Scientist: The target is a PAS domain S-box-containing protein from Rhodococcus, with the sequence MTGPSRGLSPEEYRHLLSRNPIAMMVHDQNSRLLEANQACAHLLGYSLTEILRLDARDLVHPDDHVERDRETDALMSGAVDSVSASARKLLRKDGETLWVQASKSVIRGDNFGKIMVFFDKSWTFEVWREGETRA

The starting minibinder is SREEFRERVRREPEGNFDEIREALAREFPGATEDEIRALAHLAINLMVAIATRRYVRTGEEQTFEELAEEALDLLR

Predicted structure:
Amino acid sequence: MTGPSRGLSPEEYRHLLSRNPIAMMVHDQNSRLLEANQACAHLLGYSLTEILRLDARDLVHPDDHVERDRETDALMSGAVDSVSASARKLLRKDGETLWVQASKSVIRGDNFGKIMVFFDKSWTFEVWREGETRA
Amino acid sequence: SREEFRERVRREPEGNFDEIREALAREFPGATEDEIRALAHLAINLMVAIATRRYVRTGEEQTFEELAEEALDLLR
Repeated sequence: MTGPSRGLSPEEYRHLLSRNPIAMMVHDQNSRLLEANQACAHLLGYSLTEILRLDARDLVHPDDHVERDRETDALMSGAVDSVSASARKLLRKDGETLWVQASKSVIRGDNFGKIMVFFDKSWTFEVWREGETRA
Repeated sequence: SREEFRERVRREPEGNFDEIREALAREFPGATEDEIRALAHLAINLMVAIATRRYVRTGEEQTFEELAEEALDLLR
């Protein structure tokens, strides 16, 4: 009963992402960006054209690369199908750090899997303030 | 508590997940099962984010149906 579905086309992914004001992207198993929306580009300080040339790993602050890589490996290996609301430190084009909550899901297809990601800045700001050590 | 509220929304995932999956399959009829699963997982996490943010701001809780509609609207 799964046979007739062909998957969402690149145009359908762009439509889905463009309708959503939340920063969203899709990247392949090597973290190359396949799709991104304007909200994502704006959040990180890039034009849409610029961000689509990047590796999704390069958008993560180096402090978080080990954890980001662990999550990616778990998603790609099938250990998990999704990662819910993971605190993530991102790096904007101008070098500023931005805390977000990242939620991810793997999509396996005919060839290689891909990962759909979204970021929520305002929710992450709330969590960061509550979870931060006293200052 | 905010954490208690977040955990309550998360702890009803099986019935909620199926319901969200069915709605997404109607919205995205060409999507594969993996794509529907990915969208459903994102929708559930989005529902948690919406519910948590609103609860922190107002103290009000929302029904599953209200949260699902908001989350699905953002994905449509």

Colleague: All the structures and outcomes here are computed, and no experiment confirms them.

Scientist: What happens with leucine in place of the binder's Phe28?

Colleague: Predicted affinity decreases. Phe28 lies in a loop and rests against the target's Leu8 and Leu16, whereas the variant cannot be placed reliably. Leucine is still hydrophobic, but may cover that patch less well than a broad ring.

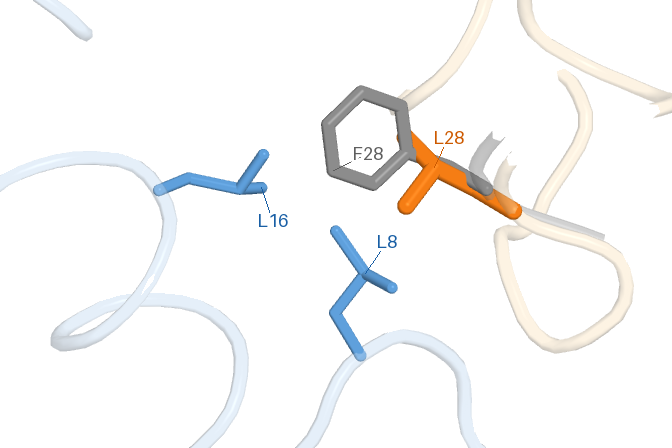
Leucine in place of Phe28 near the target's Leu8 and Leu16, with the old side chain gray, the new one orange and target residues blue. The close-ups each come from a single predicted structure, whose polar contacts are dashed; the text follows the consensus of the predictions, so the two can differ.

Scientist: And leucine in place of Arg76, at the binder's C-terminus?

Colleague: That is predicted to diminish binding. Arg76 hydrogen-bonds through its backbone to the target's Arg19, and with leucine the binder's position becomes uncertain. Leucine has the same backbone atoms, so this contact alone doesn't explain the loss.

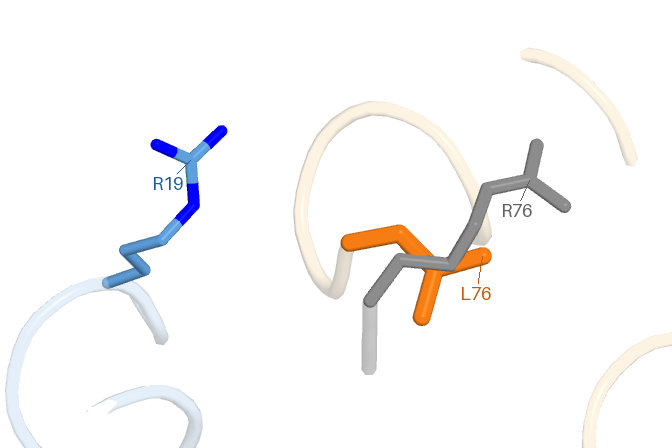
Leucine in place of Arg76, beside the target's Arg19.

Scientist: How about aspartate in place of Glu33, together with glutamate in place of Arg53?

Colleague: Predicted affinity decreases sharply, and no dependable pose emerges. Both sit in the binder's second helix, where Glu33 has no lasting target contact and Arg53 forms a salt bridge with the target's Asp120. Turning that attraction into repulsion is a plausible cause, though the substitutions aren't tested separately.

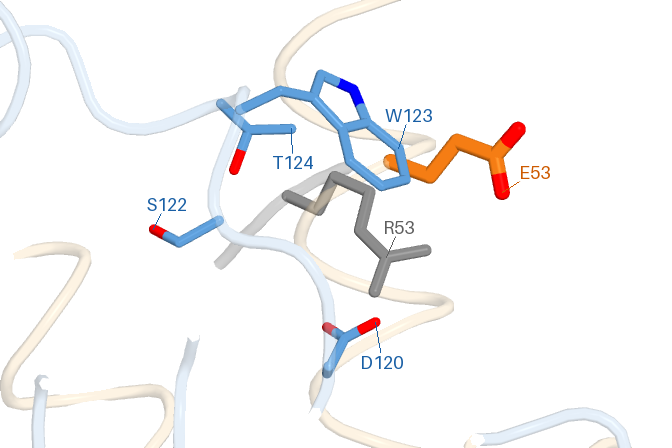
Glutamate in place of Arg53, with the target's Asp120, Ser122, Trp123 and Thr124.

Scientist: What does aspartate in place of Glu35 do?

Colleague: It is predicted to be very harmful. From the second helix, Glu35 nestles against the target's Gly7, Leu8, Tyr13 and Ile107, hydrogen-bonding to Tyr13 and the Leu8 backbone. The variant has no trustworthy pose. Aspartate keeps the charge but is one carbon shorter, so reach probably matters.

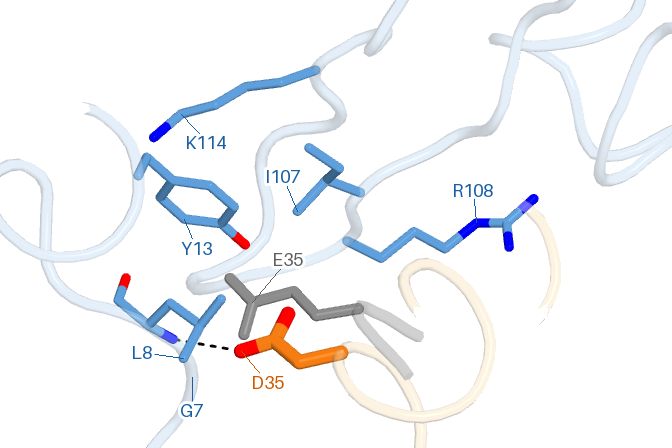
Aspartate in place of Glu35, among target residues including Gly7, Leu8, Tyr13 and Ile107.

Scientist: Next door, what about tyrosine in place of Asp34?

Colleague: Predicted binding weakens, and the model is unsure where the binder sits. Asp34 lies against the target's Ile107 and Arg108 and hydrogen-bonds to the Arg108 backbone. A bulky, neutral ring may be a poor replacement for a compact acid beside an arginine.

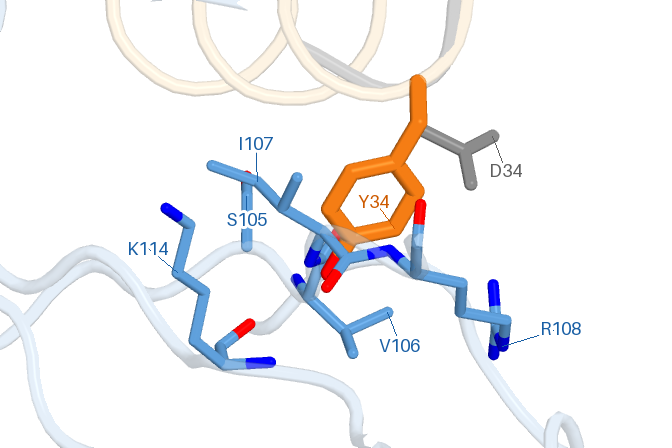
Tyrosine in place of Asp34, laid onto the earlier pose near the target's Ile107 and Arg108.

Scientist: Suppose we have leucine in place of Ala38 and threonine in place of Leu42?

Colleague: The pair is predicted to diminish binding greatly, leaving no reliable pose. These second-helix residues normally meet the target's strands, Ala38 at Ile107 and Leu42 at Phe118. Leucine could crowd the first site, while small, polar threonine could underfill the second.

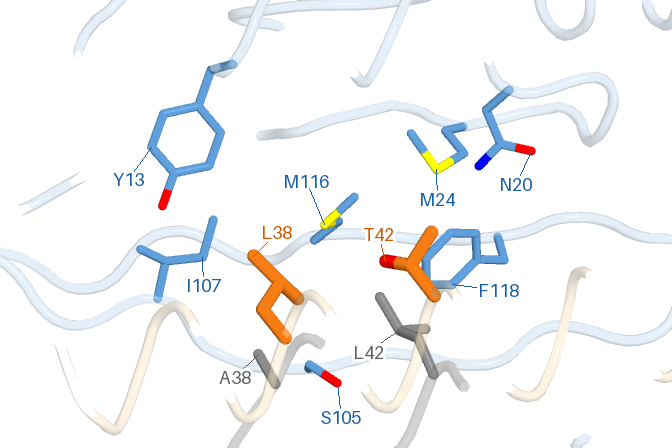
Leucine in place of Ala38 and threonine in place of Leu42, with target residues including Ile107, Met116 and Phe118.

Scientist: And leucine in place of Ala38 by itself?

Colleague: Predicted affinity again falls steeply, with no convincing placement. This substitution is thus damaging alone, and the threonine's effect stays unknown. The helix probably lies so close to the target's Ile107 that little more than a methyl group fits. The starting design remains the incumbent.

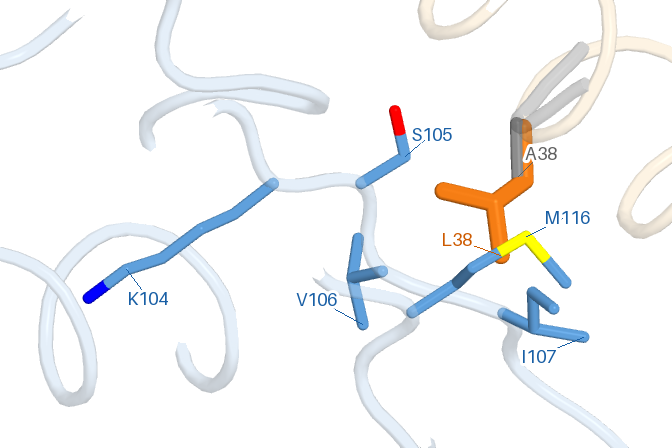
Leucine in place of Ala38, laid onto the earlier pose near the target's Ile107 and Met116.

Scientist: What comes of tyrosine in place of Leu74, in the third helix?

Colleague: It is predicted to boost binding greatly, and this variant becomes the incumbent. Leu74 touches the target's Pro21 and makes a backbone hydrogen bond to Asn20. Tyrosine lies against both, perhaps because its flat ring suits that loop, and its backbone bonds to the target's His15 instead.

The pose also shifts. The binder's Arg6 and Arg10 form salt bridges with the target's Asp120, and its Asp34 forms one with Arg108. Meanwhile, the binder's Phe28 leaves the target's Leu8 and Leu16, and its Asn45 leaves Phe118. The benefit may therefore come partly from reseating the whole binder.

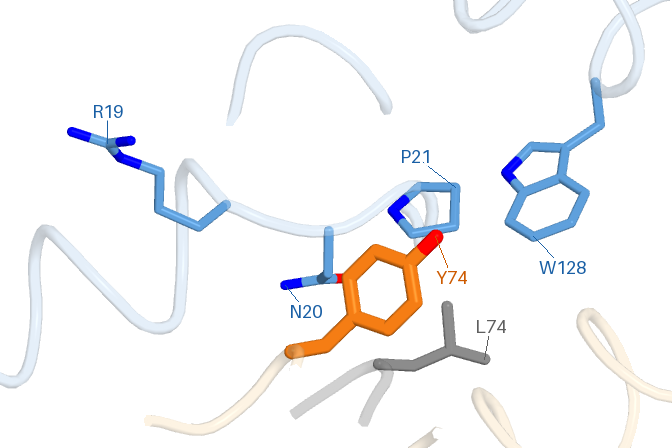
Tyrosine in place of Leu74, with the target's Arg19, Asn20, Pro21 and Trp128.

Scientist: With Tyr74 carried forward, what about proline in place of Glu3?

Colleague: Predicted affinity decreases substantially. Glu3, early in the first helix, only grazes the target's Trp123, and proline makes no lasting contact. Although the binder's Phe28 regains the target's Leu8, its Arg10 loses Asp120 and its Leu42 loses Ile22. Proline's rigid backbone may alter how the first helix sits.

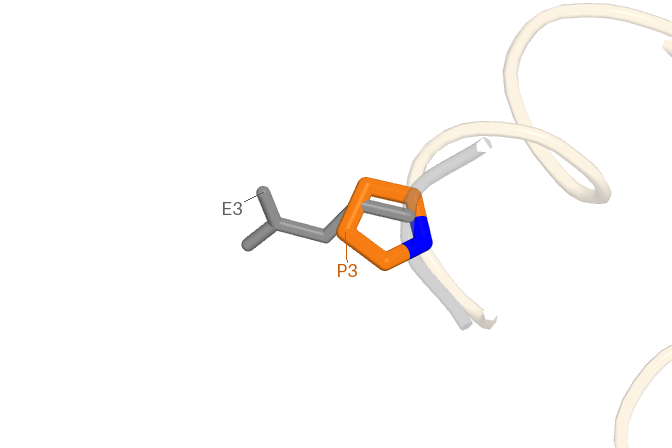
Proline in place of Glu3, with the old binder laid onto the new pose.

Scientist: And aspartate in place of the binder's Arg6?

Colleague: That is predicted to be harmful. This first-helix arginine pairs with the target's Asp120, while aspartate finds no steady partner. The pose moves, bringing the binder's Ile50 onto the target's Trp123 but parting its Arg10 from Asp120 and its His41 from Ser82. An acid near Asp120 may push the helix away.

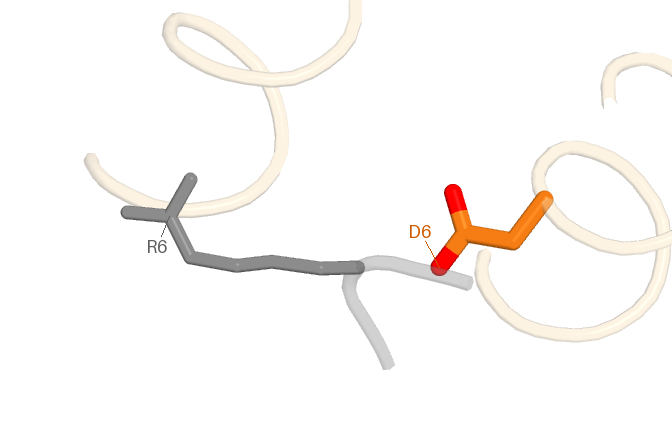
Aspartate in place of the binder's Arg6, with the old binder laid onto the new pose.

Scientist: What if proline in place of Glu3 comes with isoleucine in place of Leu75?

Colleague: A large drop in affinity is predicted. In the third helix, Leu75 just brushes the target's His15 and Leu16, and isoleucine settles more firmly on Leu16. But proline again gives up the light touch on Trp123, and the binder's Arg10 again loses Asp120. Proline alone does similar damage, so isoleucine offers no evident rescue.

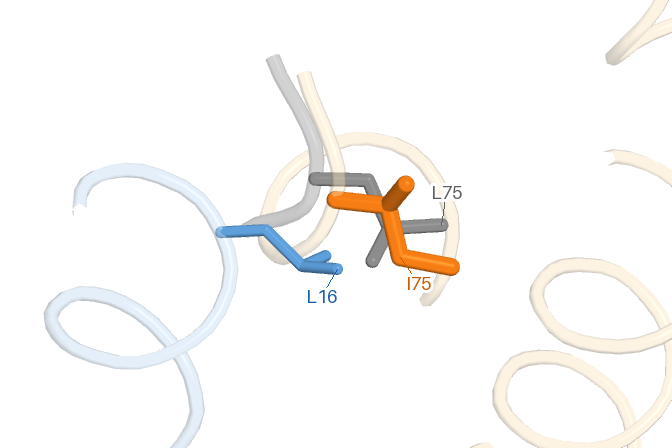
Isoleucine in place of Leu75, beside the target's Leu16.

Scientist: How does isoleucine in place of Arg54 fare?

Colleague: It is predicted to diminish binding markedly. Neither residue has a steady target contact from this second-helix position, so direct contacts don't explain it. Elsewhere, the binder's Arg6 and Asp34 lose their salt bridges to the target's Asp120 and Arg108. A branched, hydrophobic side chain might unsettle the helix.

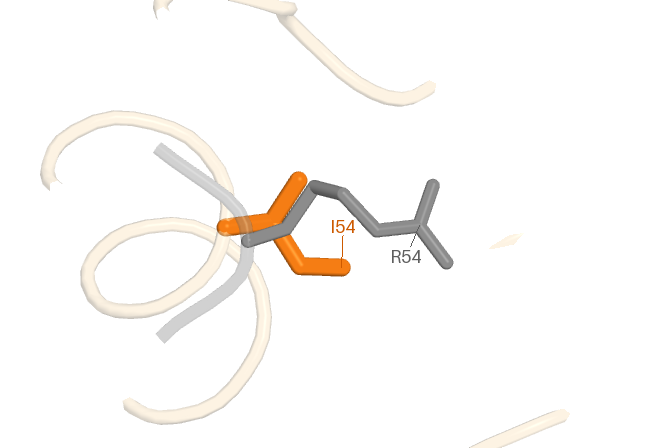
Isoleucine in place of the binder's Arg54.

Scientist: What about leucine in place of Ala49, plus arginine in place of Tyr55?

Colleague: Together they are predicted to be strongly harmful. Both are in the second helix. Ala49 hardly reaches the target's Ile22, whereas leucine presses on Pro21 and Ile22; neither residue at 55 holds a target contact. The pose shifts, separating the binder's Arg10 from Asp120 and its His41 from Ser82. Added bulk may lever the binder aside, but either substitution could be responsible.

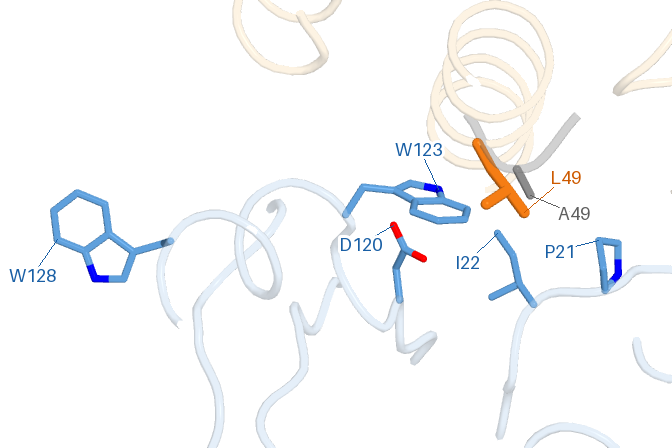
Leucine in place of Ala49, with target residues including Pro21 and Ile22.

Scientist: And arginine in place of Tyr55 with isoleucine in place of Leu75?

Colleague: Predicted affinity decreases a great deal. Isoleucine again improves on leucine's faint contact with the target's Leu16, position 55 stays unengaged, and the binder's Arg10 loses Asp120. Tyr55 might support the binder's shape, but neither substitution appears alone. The incumbent still differs from the start only at Tyr74.

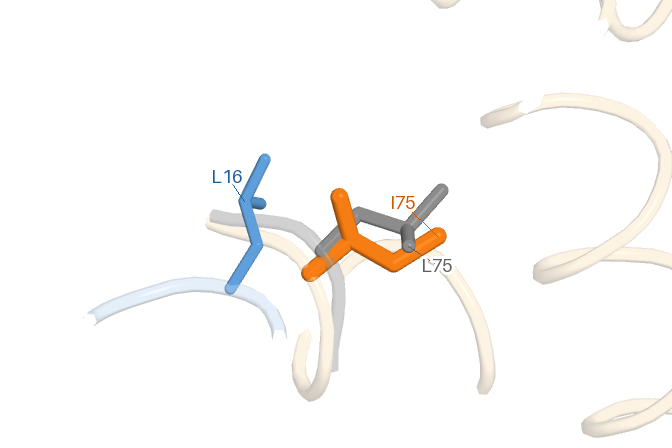
Isoleucine in place of Leu75, next to the target's Leu16.

Scientist: What happens with arginine in place of Glu3 and alanine in place of Glu22?

Colleague: The pair is predicted to be helpful, and both join Tyr74 in the new incumbent. Glu3's slight contact with the target's Trp123 disappears, and neither new first-helix residue holds onto the target. Instead, the binder's Arg2 and Arg6 gain contact with the target's Trp128, and its Thr52 with Ser122, although Arg6 gives up its Asp120 salt bridge. Less negative charge may help the helix approach this acidic region, but neither substitution can take the credit alone.

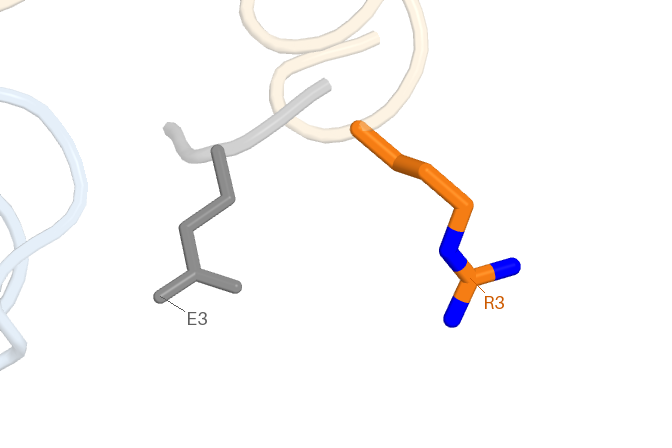
Arginine in place of Glu3, with the old binder laid onto the new pose.

Scientist: And phenylalanine in place of Tyr74?

Colleague: That is predicted to diminish binding severely. Phenylalanine keeps the contact with the target's Pro21 but loses Asn20. The binder's Arg2 and Arg6 also leave Trp128, and its His41 loses a hydrogen bond to Ser82. Only a hydroxyl is removed, so it seems to help set the pose, though no specific hydrogen bond accounts for that.

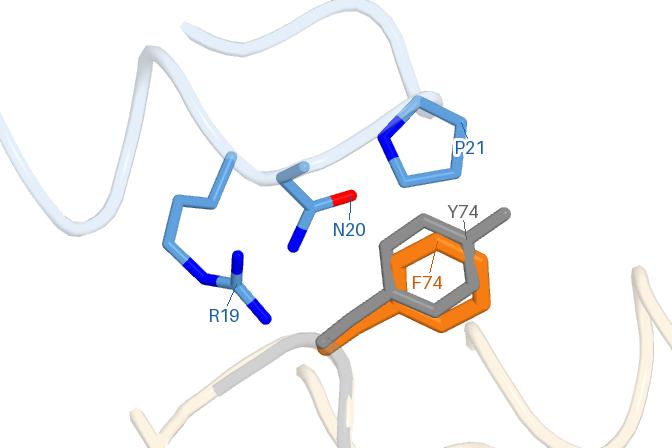
Phenylalanine in place of Tyr74, with the target's Arg19, Asn20 and Pro21.

Scientist: Which design comes out best overall?

Colleague: The one carrying Arg3, Ala22 and Tyr74, which has a confidently modelled interface and far higher predicted affinity than the start: SRREFRERVRREPEGNFDEIRAALAREFPGATEDEIRALAHLAINLMVAIATRRYVRTGEEQTFEELAEEALDYLR

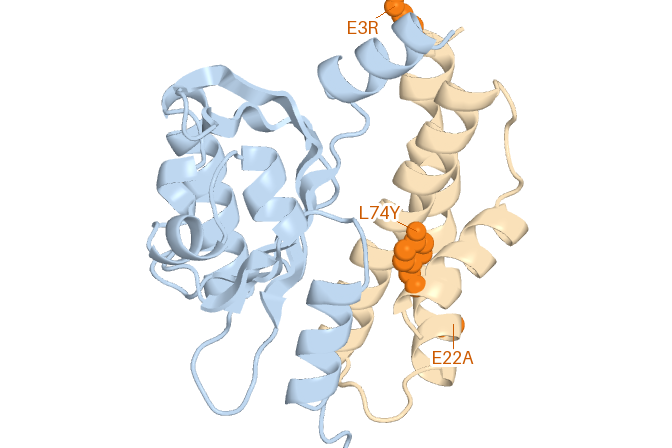
The final complex, with the target pale blue, the binder pale orange and side chains that differ from the start as orange spheres.

Scientist: So what does this target want from a binder?

Colleague: The predictions favor a closely fitted second helix. On the binder, that means a small acid at 34 for the target's Arg108, glutamate at 35 to reach Tyr13 and the Leu8 backbone, and tiny alanine at 38 against Ile107. The modelled fit also has the binder's Leu42 on the target's Ile22, Met24 and Phe118, and its His41 bonded to Ser82, though neither is tested alone.

Around that core, they favor tyrosine at binder position 74 against the target's Asn20 and Pro21, and a positively charged face on the first helix. There, the binder's Arg10 pairs with the target's Asp120, its Arg2 pairs with Glu132, and its Arg6 lies on Trp123 and Trp128. The binder's Phe5, Thr52, Tyr55 and Val56 help surround Trp128.

They disfavor shortening Glu35, enlarging Asp34 or Ala38, removing Tyr74's hydroxyl, and putting proline at 3 or an acid at 6. Even residues with no steady target contact, such as Arg54, can matter, and extra local packing is a poor bargain when the binder's Arg10 loses its hold on the target's Asp120.